# Shaping a minibinder for limonene-1,2-epoxide hydrolase

The target is limonene-1,2-epoxide hydrolase from Pseudomonadota, an enzyme that opens an epoxide ring with water.

Target sequence: MSPIDTVQSFVASWRQNRAAINDSVRRYLAPDCIYENVGLSRTCGPEEAIAFFDQFATQIPFESIDVTMLAIATQGDTVLTERIDDIKAADGTTLVSLRVMGIFKLHDGKIHAWRDYFDTAPFATR

Its site spans a helix bearing F52, Q55, F56, T58 and Q59, the adjoining I60, strand residues L40 to T43 and V96, and a loop from P122 to R126.

The starting minibinder has 78 residues: SEDVRELFRYQAEALRDPKERRKFARAFAEADPGVDEEELEAILGDPRQAIRAFFVARRFVQRSPGRIRDLLEAYRRQ

Structure prediction before any mutation:
């Protein structure tokens, strides 16, 4: 799989449900993968990333993330993405929509670094 | 670490309960001089700011790990 194909397969897994997100994290993240929401949070490895998503769900009760890929490019083992991440409840309601610039560092079909940049101002409409 | 888990637990309670929210915001402002207590309480209580609210304790852990115990003690004193 190319680095682009790996990243697209990873994020495509998120639209199904939280179990599929957790399975994709275990499948695609290297044991030492540093996952960052840059300036906000940092985890190491798949299990810490899953714990992060579990904690996020207690506050923002999402079931899936529907990704619209606006742009994707690669330089060697680095994949650069511009995305809209629609964080959705079980009934399909969009709870939060984030505009994200994400960087992924790949090696041997595994993600070793994952950095997301986004504005924390966006909110669910009330 | 246990201190980090406790901090996340206290923040989760602050998100649900207005009394705990006031205690948490006060303790947080004591531990972090750059934080406005009233502004933090407002962020934690506003569902429109859920993303900011979720990251409050996590950002603190990244930037001020040496102050986590002070924050926990300030919260418990109340």
């Amino acid at each position: 799989m190319s680095p682009i194909d790996t990243v697209q397969s990873f994020v495509a897994s998120w639209r199904q449900n939280r179990a599929a997100i957790n399975d994709s994290v275990r499948r695609y993240l290297a044991p030492d993968c540093i996952y960052e929401n840059v300036g906000l949070s940092r985890t190491c490895g798949p299990e810490e990333a899953i714990a992060f998503f579990d904690q996020f769900a207690t506050q923002i009760p999402f079931e899936s993330i529907d990704v619209t890929m606006l742009a994707i490019a690669t330089q060697g083992d680095t994949v650069l993405t511009e995305r809209i991440d629609d964080i959705k409840a079980a009934d399909g309601t969009t709870l939060v929509s984030l505009r994200v610039m994400g960087i992924f560092k790949l090696h041997d079909g595994k993600i070793h670094a994952w950095r997301d940049y986004f504005d924390t101002a966006p909110f669910a409409t009330r | 670490s246990e201190d980090v888990r406790e901090l996340f637990r206290y923040q989760a309670e602050a998100l649900r309960d207005p009394k705990e929210r006031r205690k948490f915001a006060r303790a947080f402002a004591e531990a972090d001089p750059g934080v406005d207590e009233e502004e933090l309480e407002a962020i934690l209580g506003d569902p429109r700011q859920a993303i900011r609210a979720f990251f409050v304790a996590r950002r603190f852990v990244q930037r001020s790990p040496g102050r986590i115990r002070d924050l926990l003690e300030a919260y418990r004193r109340q």

All structures and outcomes here are computed, and none has been checked by experiment. Each step makes replacements in the binder and is compared with the working design, the best so far.

## The binder's fourth helix

Problem: What does A50S+F55Y+Q62E do?

Solution: The predicted effect is strongly negative, with no reliable pose. Binder F55 originally nestles among target N37, L40, S41, F52 and F118. An added hydroxyl may suit these largely oily surroundings poorly, but any of the replacements could be responsible.

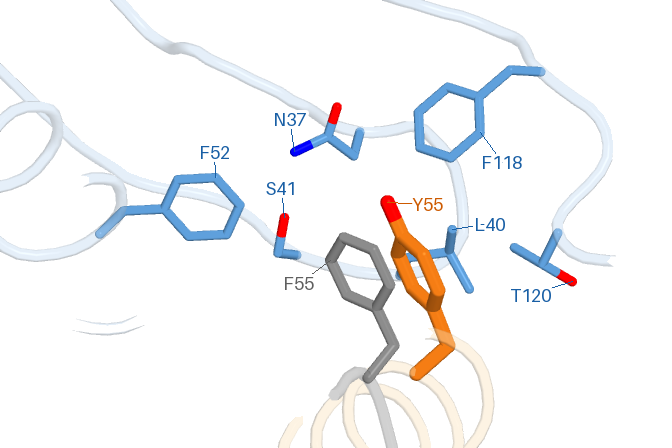
F55Y overlaid on the earlier pose near target L40, F52 and F118, with the old side chain gray, the new one orange and target residues blue. Here and below, any dashes link polar atoms that lie close in one sampled model; the discussion ignores those that don't recur across predictions.

Problem: How does R58M+R59K+Q62S fare?

Solution: It is expected to be a stronger binder and becomes the working design. Binder position 58 trades a hydrogen bond to target Q55 for packing on S41 and F52, while K59 bonds backbone to backbone with target L40. S62 only grazes the target, and binder F8 gains contacts with target Q55 and Q59. The credit cannot be divided.

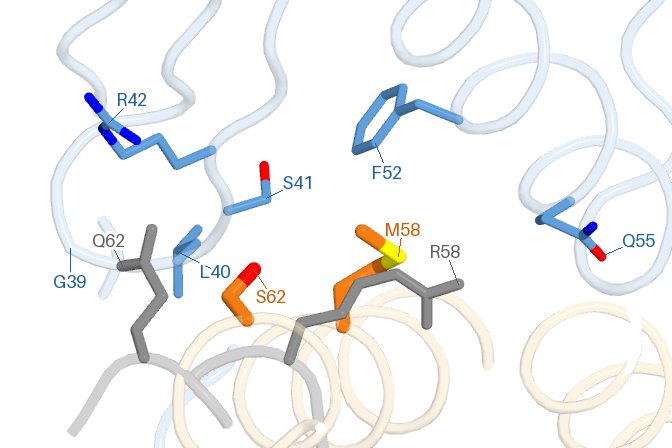
R58M and Q62S beside target S41, R42, F52 and Q55.

Problem: What comes of I51V?

Solution: The predicted effect is positive, and valine stays. One carbon smaller, it keeps target F56, I60 and F123 but lets go of V96. Binder E39 gains a salt bridge to target R126 while some packing elsewhere disappears, so the binder may be settling differently.

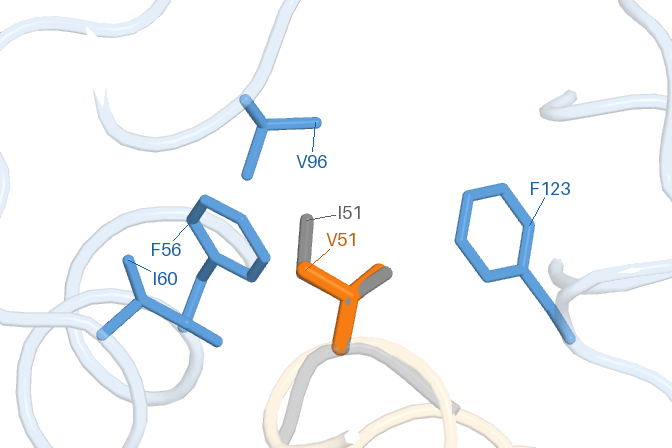
I51V among target F56, I60, V96 and F123.

Problem: What happens with F55Y+M58E?

Solution: A much weaker binder is expected, with no dependable pose. Both old side chains rest on target F52, where a hydroxyl or charge could be costly to bury. Tyrosine at 55 has now appeared in both unplaceable variants, though never alone.

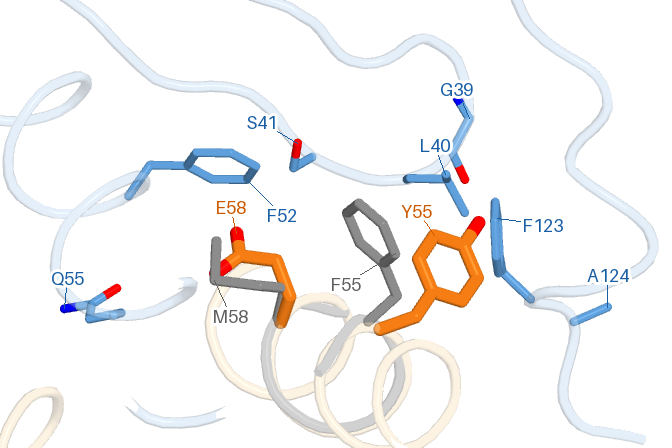
F55Y and M58E overlaid on the earlier pose near target L40, F52 and F123.

## The first helix and target Q59

Problem: How does A12K+L15R+E20A compare?

Solution: The predicted effect is negative. Binder A12 packs against target T58, which lysine merely brushes. R15 swaps packing on target Q59 for a hydrogen bond to its backbone, and binder Q11 loses its own bond to Q59. Position 20 makes no lasting contact either way.

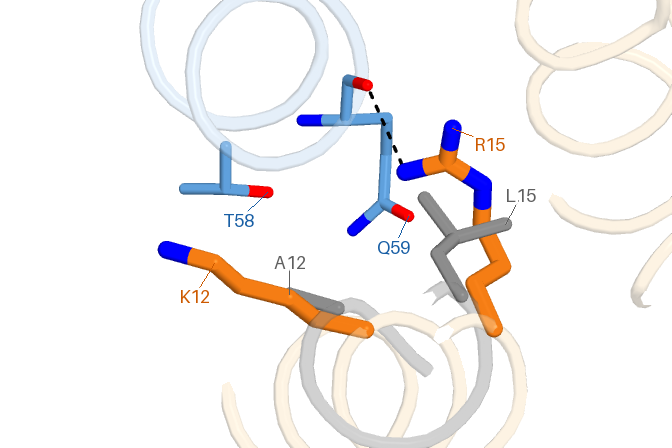
A12K and L15R beside target T58 and Q59.

Problem: What does F8L do?

Solution: This is expected to be a far weaker binder. Leucine keeps the packing on target Q55 and the backbone hydrogen bond to Q59, but no longer packs on Q59. The salt bridge to target R126 also goes. A broad ring probably covers the two glutamines better than a branched chain.

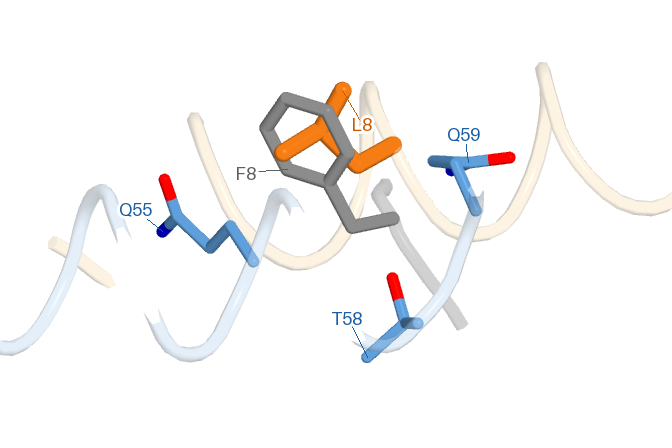
F8L near target Q55, T58 and Q59.

Problem: What about L15R alone?

Solution: The predicted effect is negative. Arginine again bonds to the backbone of target Q59, but both it and binder Q11 stop packing there. The new bond apparently does not repay the lost close fit.

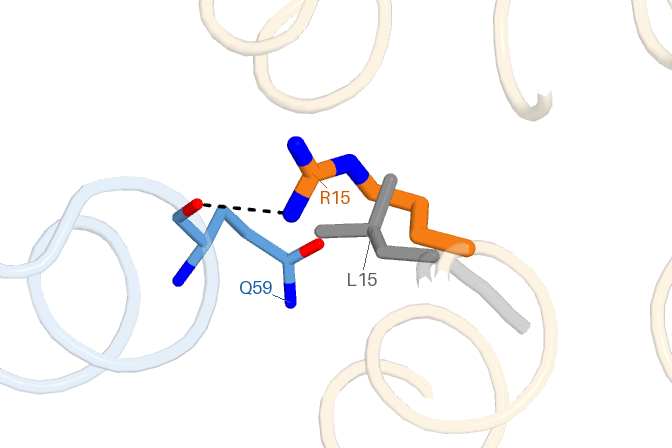
L15R beside target Q59.

Problem: Where does R5K+Q11L lead?

Solution: To a strongly negative predicted effect and no trustworthy pose. Binder R5 only skims target Q55, whereas Q11 both packs against and hydrogen-bonds to target Q59. That makes Q11L the likelier cause, though this pair cannot settle it.

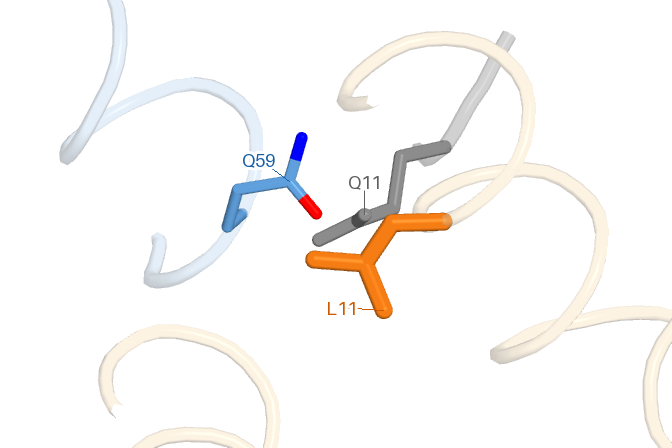
Q11L next to target Q59.

Problem: What follows from V4T?

Solution: A much weaker binder is expected. Threonine resembles valine in shape but is more polar and, like valine, hardly reaches target Q55. Binder F55 even regains target N37. The contacts do not explain the drop.

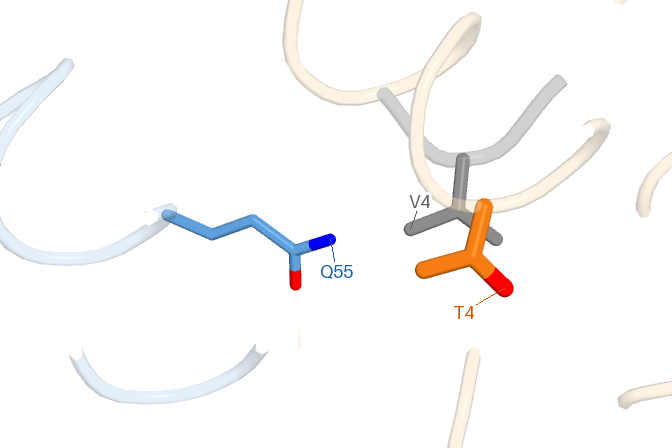
V4T near target Q55.

## Across both contact helices

Problem: How does V4T+R26K+V51I fare?

Solution: The predicted effect is strongly negative. Isoleucine at binder position 51 recovers target V96, position 26 stays clear of the target, and T4 remains at the fringe. Since V4T alone does great harm, this says little about the other replacements.

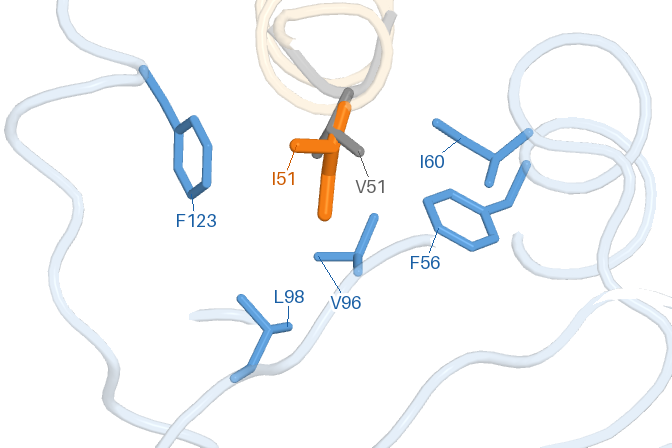
V51I among target F56, I60, V96 and F123.

Problem: What does L15M+R52I+K59E bring?

Solution: It is expected to bind far more weakly. Binder M15 still packs on target Q59, and E59 gains a hydrogen bond to target T125. I52 keeps target F123 but loses arginine's bond to the A124 backbone, a plausible cost that is not isolated here.

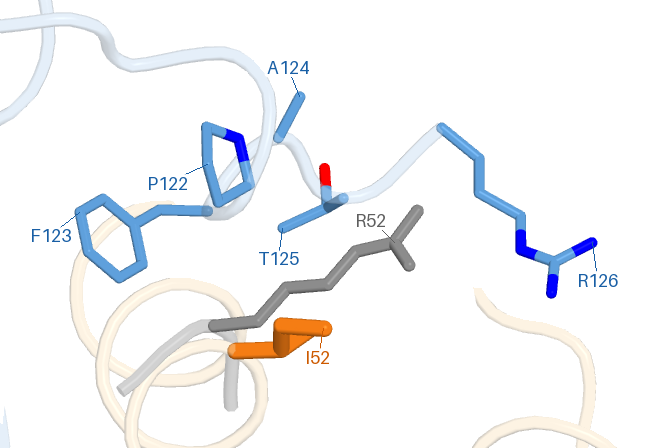
R52I along the target loop from P122 to R126.

Problem: What about Q11L alone?

Solution: The predicted effect is strongly negative, and no convincing pose emerges. This replacement is thus enough to upset the interface without R5K. Leucine has similar bulk but lacks an amide, suggesting that the hydrogen bond to target Q59 helps anchor the binder.

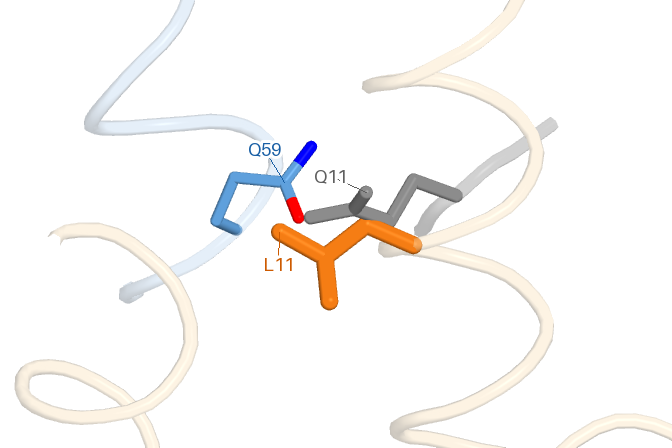
Q11L beside target Q59.

## The fourth helix between strand and loop

Problem: What comes of V56I+M58Y?

Solution: A stronger binder is expected, and both replacements join the working design. Binder I56 keeps valine's contact with target T125. Y58 packs on target S41 as well as F52, and binder K59 now leans on target L40. A ring with a polar tip may suit this partly aromatic, partly polar patch.

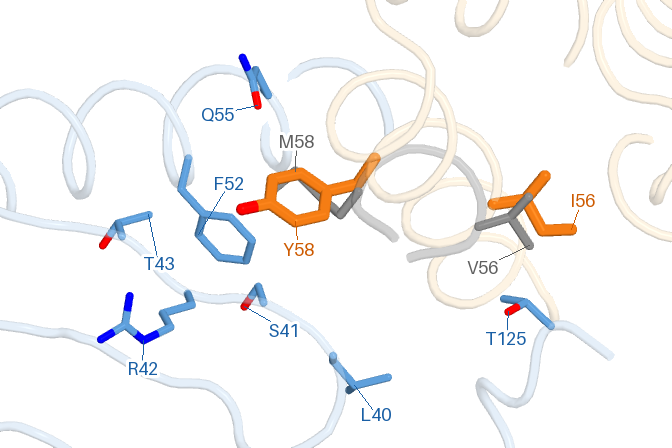
M58Y and V56I near target S41, R42, F52 and T125.

Problem: How does A12R+Y58M compare?

Solution: The predicted effect is strongly negative. Binder M58 still reaches target S41 and F52, and R12 packs on target T58. However, binder Q11 stops packing on target Q59, and binder K59 loses a hydrogen bond to T125. Either the lost ring or crowding at position 12 could be the cause.

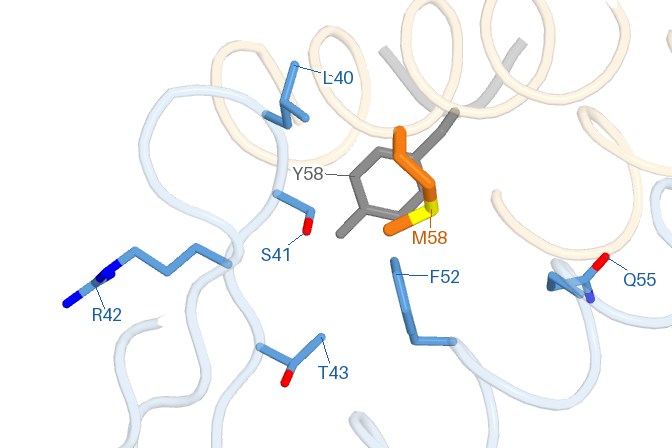
Y58M beside target S41, R42 and F52.

Problem: What happens with A12Q+R52V?

Solution: This is expected to be a much weaker binder. Binder Q12 gains packing and a hydrogen bond to the backbone of target T58. V52 packs on target P122 and F123 but cannot make arginine's bonds to the P122 and A124 backbones, and binder I56 leaves target T125. As with R52I, a loosened hold on the loop is a possible explanation.

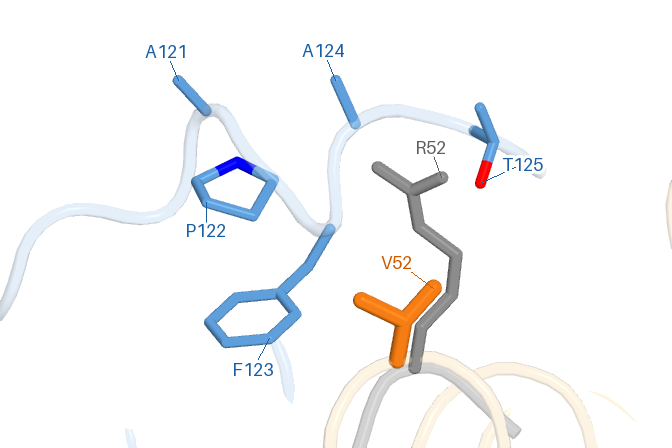
R52V against target P122, F123 and A124.

Problem: What does F55I do?

Solution: The predicted effect is strongly negative. Phenylalanine packs on target L40 and F52, whereas isoleucine meets F123 instead, and binder K59 loses target L40 and T125. Being hydrophobic seems insufficient here: the ring's reach and flat shape probably matter.

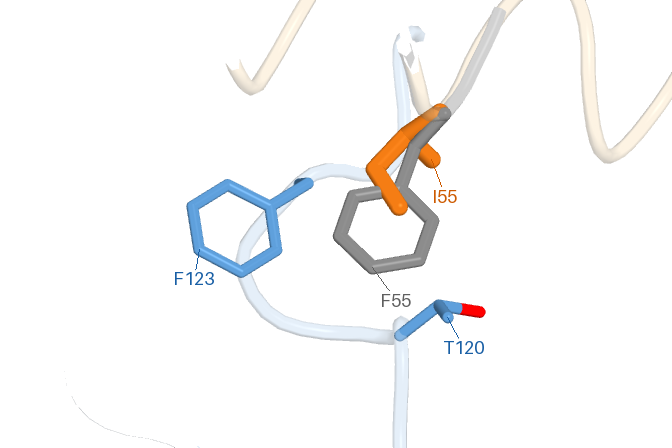
F55I near target T120 and F123, with the old binder overlaid on the new pose.

Problem: How does A50H+I56Y fare?

Solution: The predicted effect is positive, and both are kept. Binder H50 only grazes target Q59 and I60, where alanine packed on I60. Y56 maintains the contact with target T125, and binder K59 now packs there too. Better coverage of the loop may help, though neither replacement is tested alone.

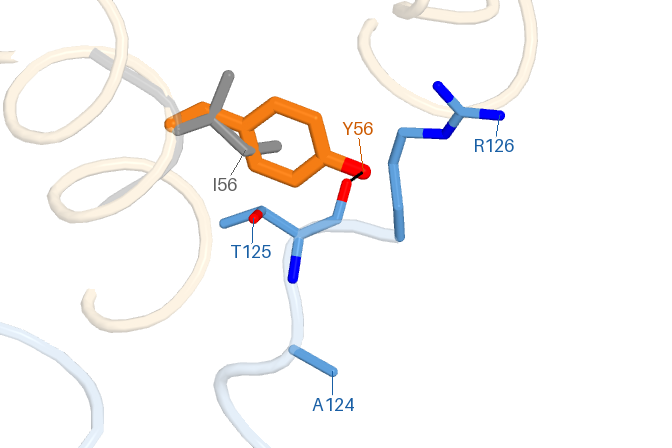
I56Y beside target A124, T125 and R126.

## The whole interface

The best design overall carries A50H+I51V+V56Y+R58Y+R59K+Q62S. It has a confidently modelled interface and is expected to be a much stronger binder than the start.

Final sequence: SEDVRELFRYQAEALRDPKERRKFARAFAEADPGVDEEELEAILGDPRQHVRAFFYAYKFVSRSPGRIRDLLEAYRRQ

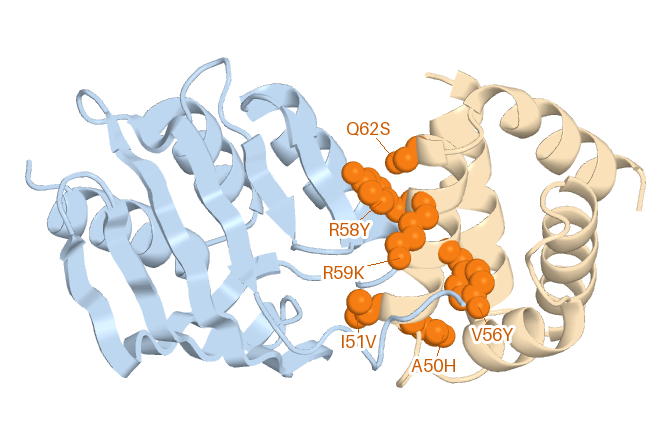
The final complex, with the target pale blue, the binder pale orange and side chains that differ from the start as orange spheres.

On the binder's first helix, the predictions favor surrounding target Q59 with aromatic F8, hydrogen-bonding Q11 and nonpolar L15. They also favor keeping V4, for reasons the contacts leave unclear.

On the fourth helix, they favor a compact V51 against target F56, I60, V96 and F123, and phenylalanine at 55 against target L40 and F52. Binder F54, never varied, packs along the target's helix. Evidence from combined replacements supports Y58, which packs on target S41 and F52 and bonds to the R42 backbone. It also supports R52 for bonding to the loop backbone, and Y56 and K59 for packing on target T125.

The predictions argue against leucine at binder positions 8 or 11, arginine at 15, threonine at 4 and isoleucine at 55. Tyrosine at 55, longer side chains at 12 and nonpolar ones at 52 are also suspect, though tried only alongside other changes.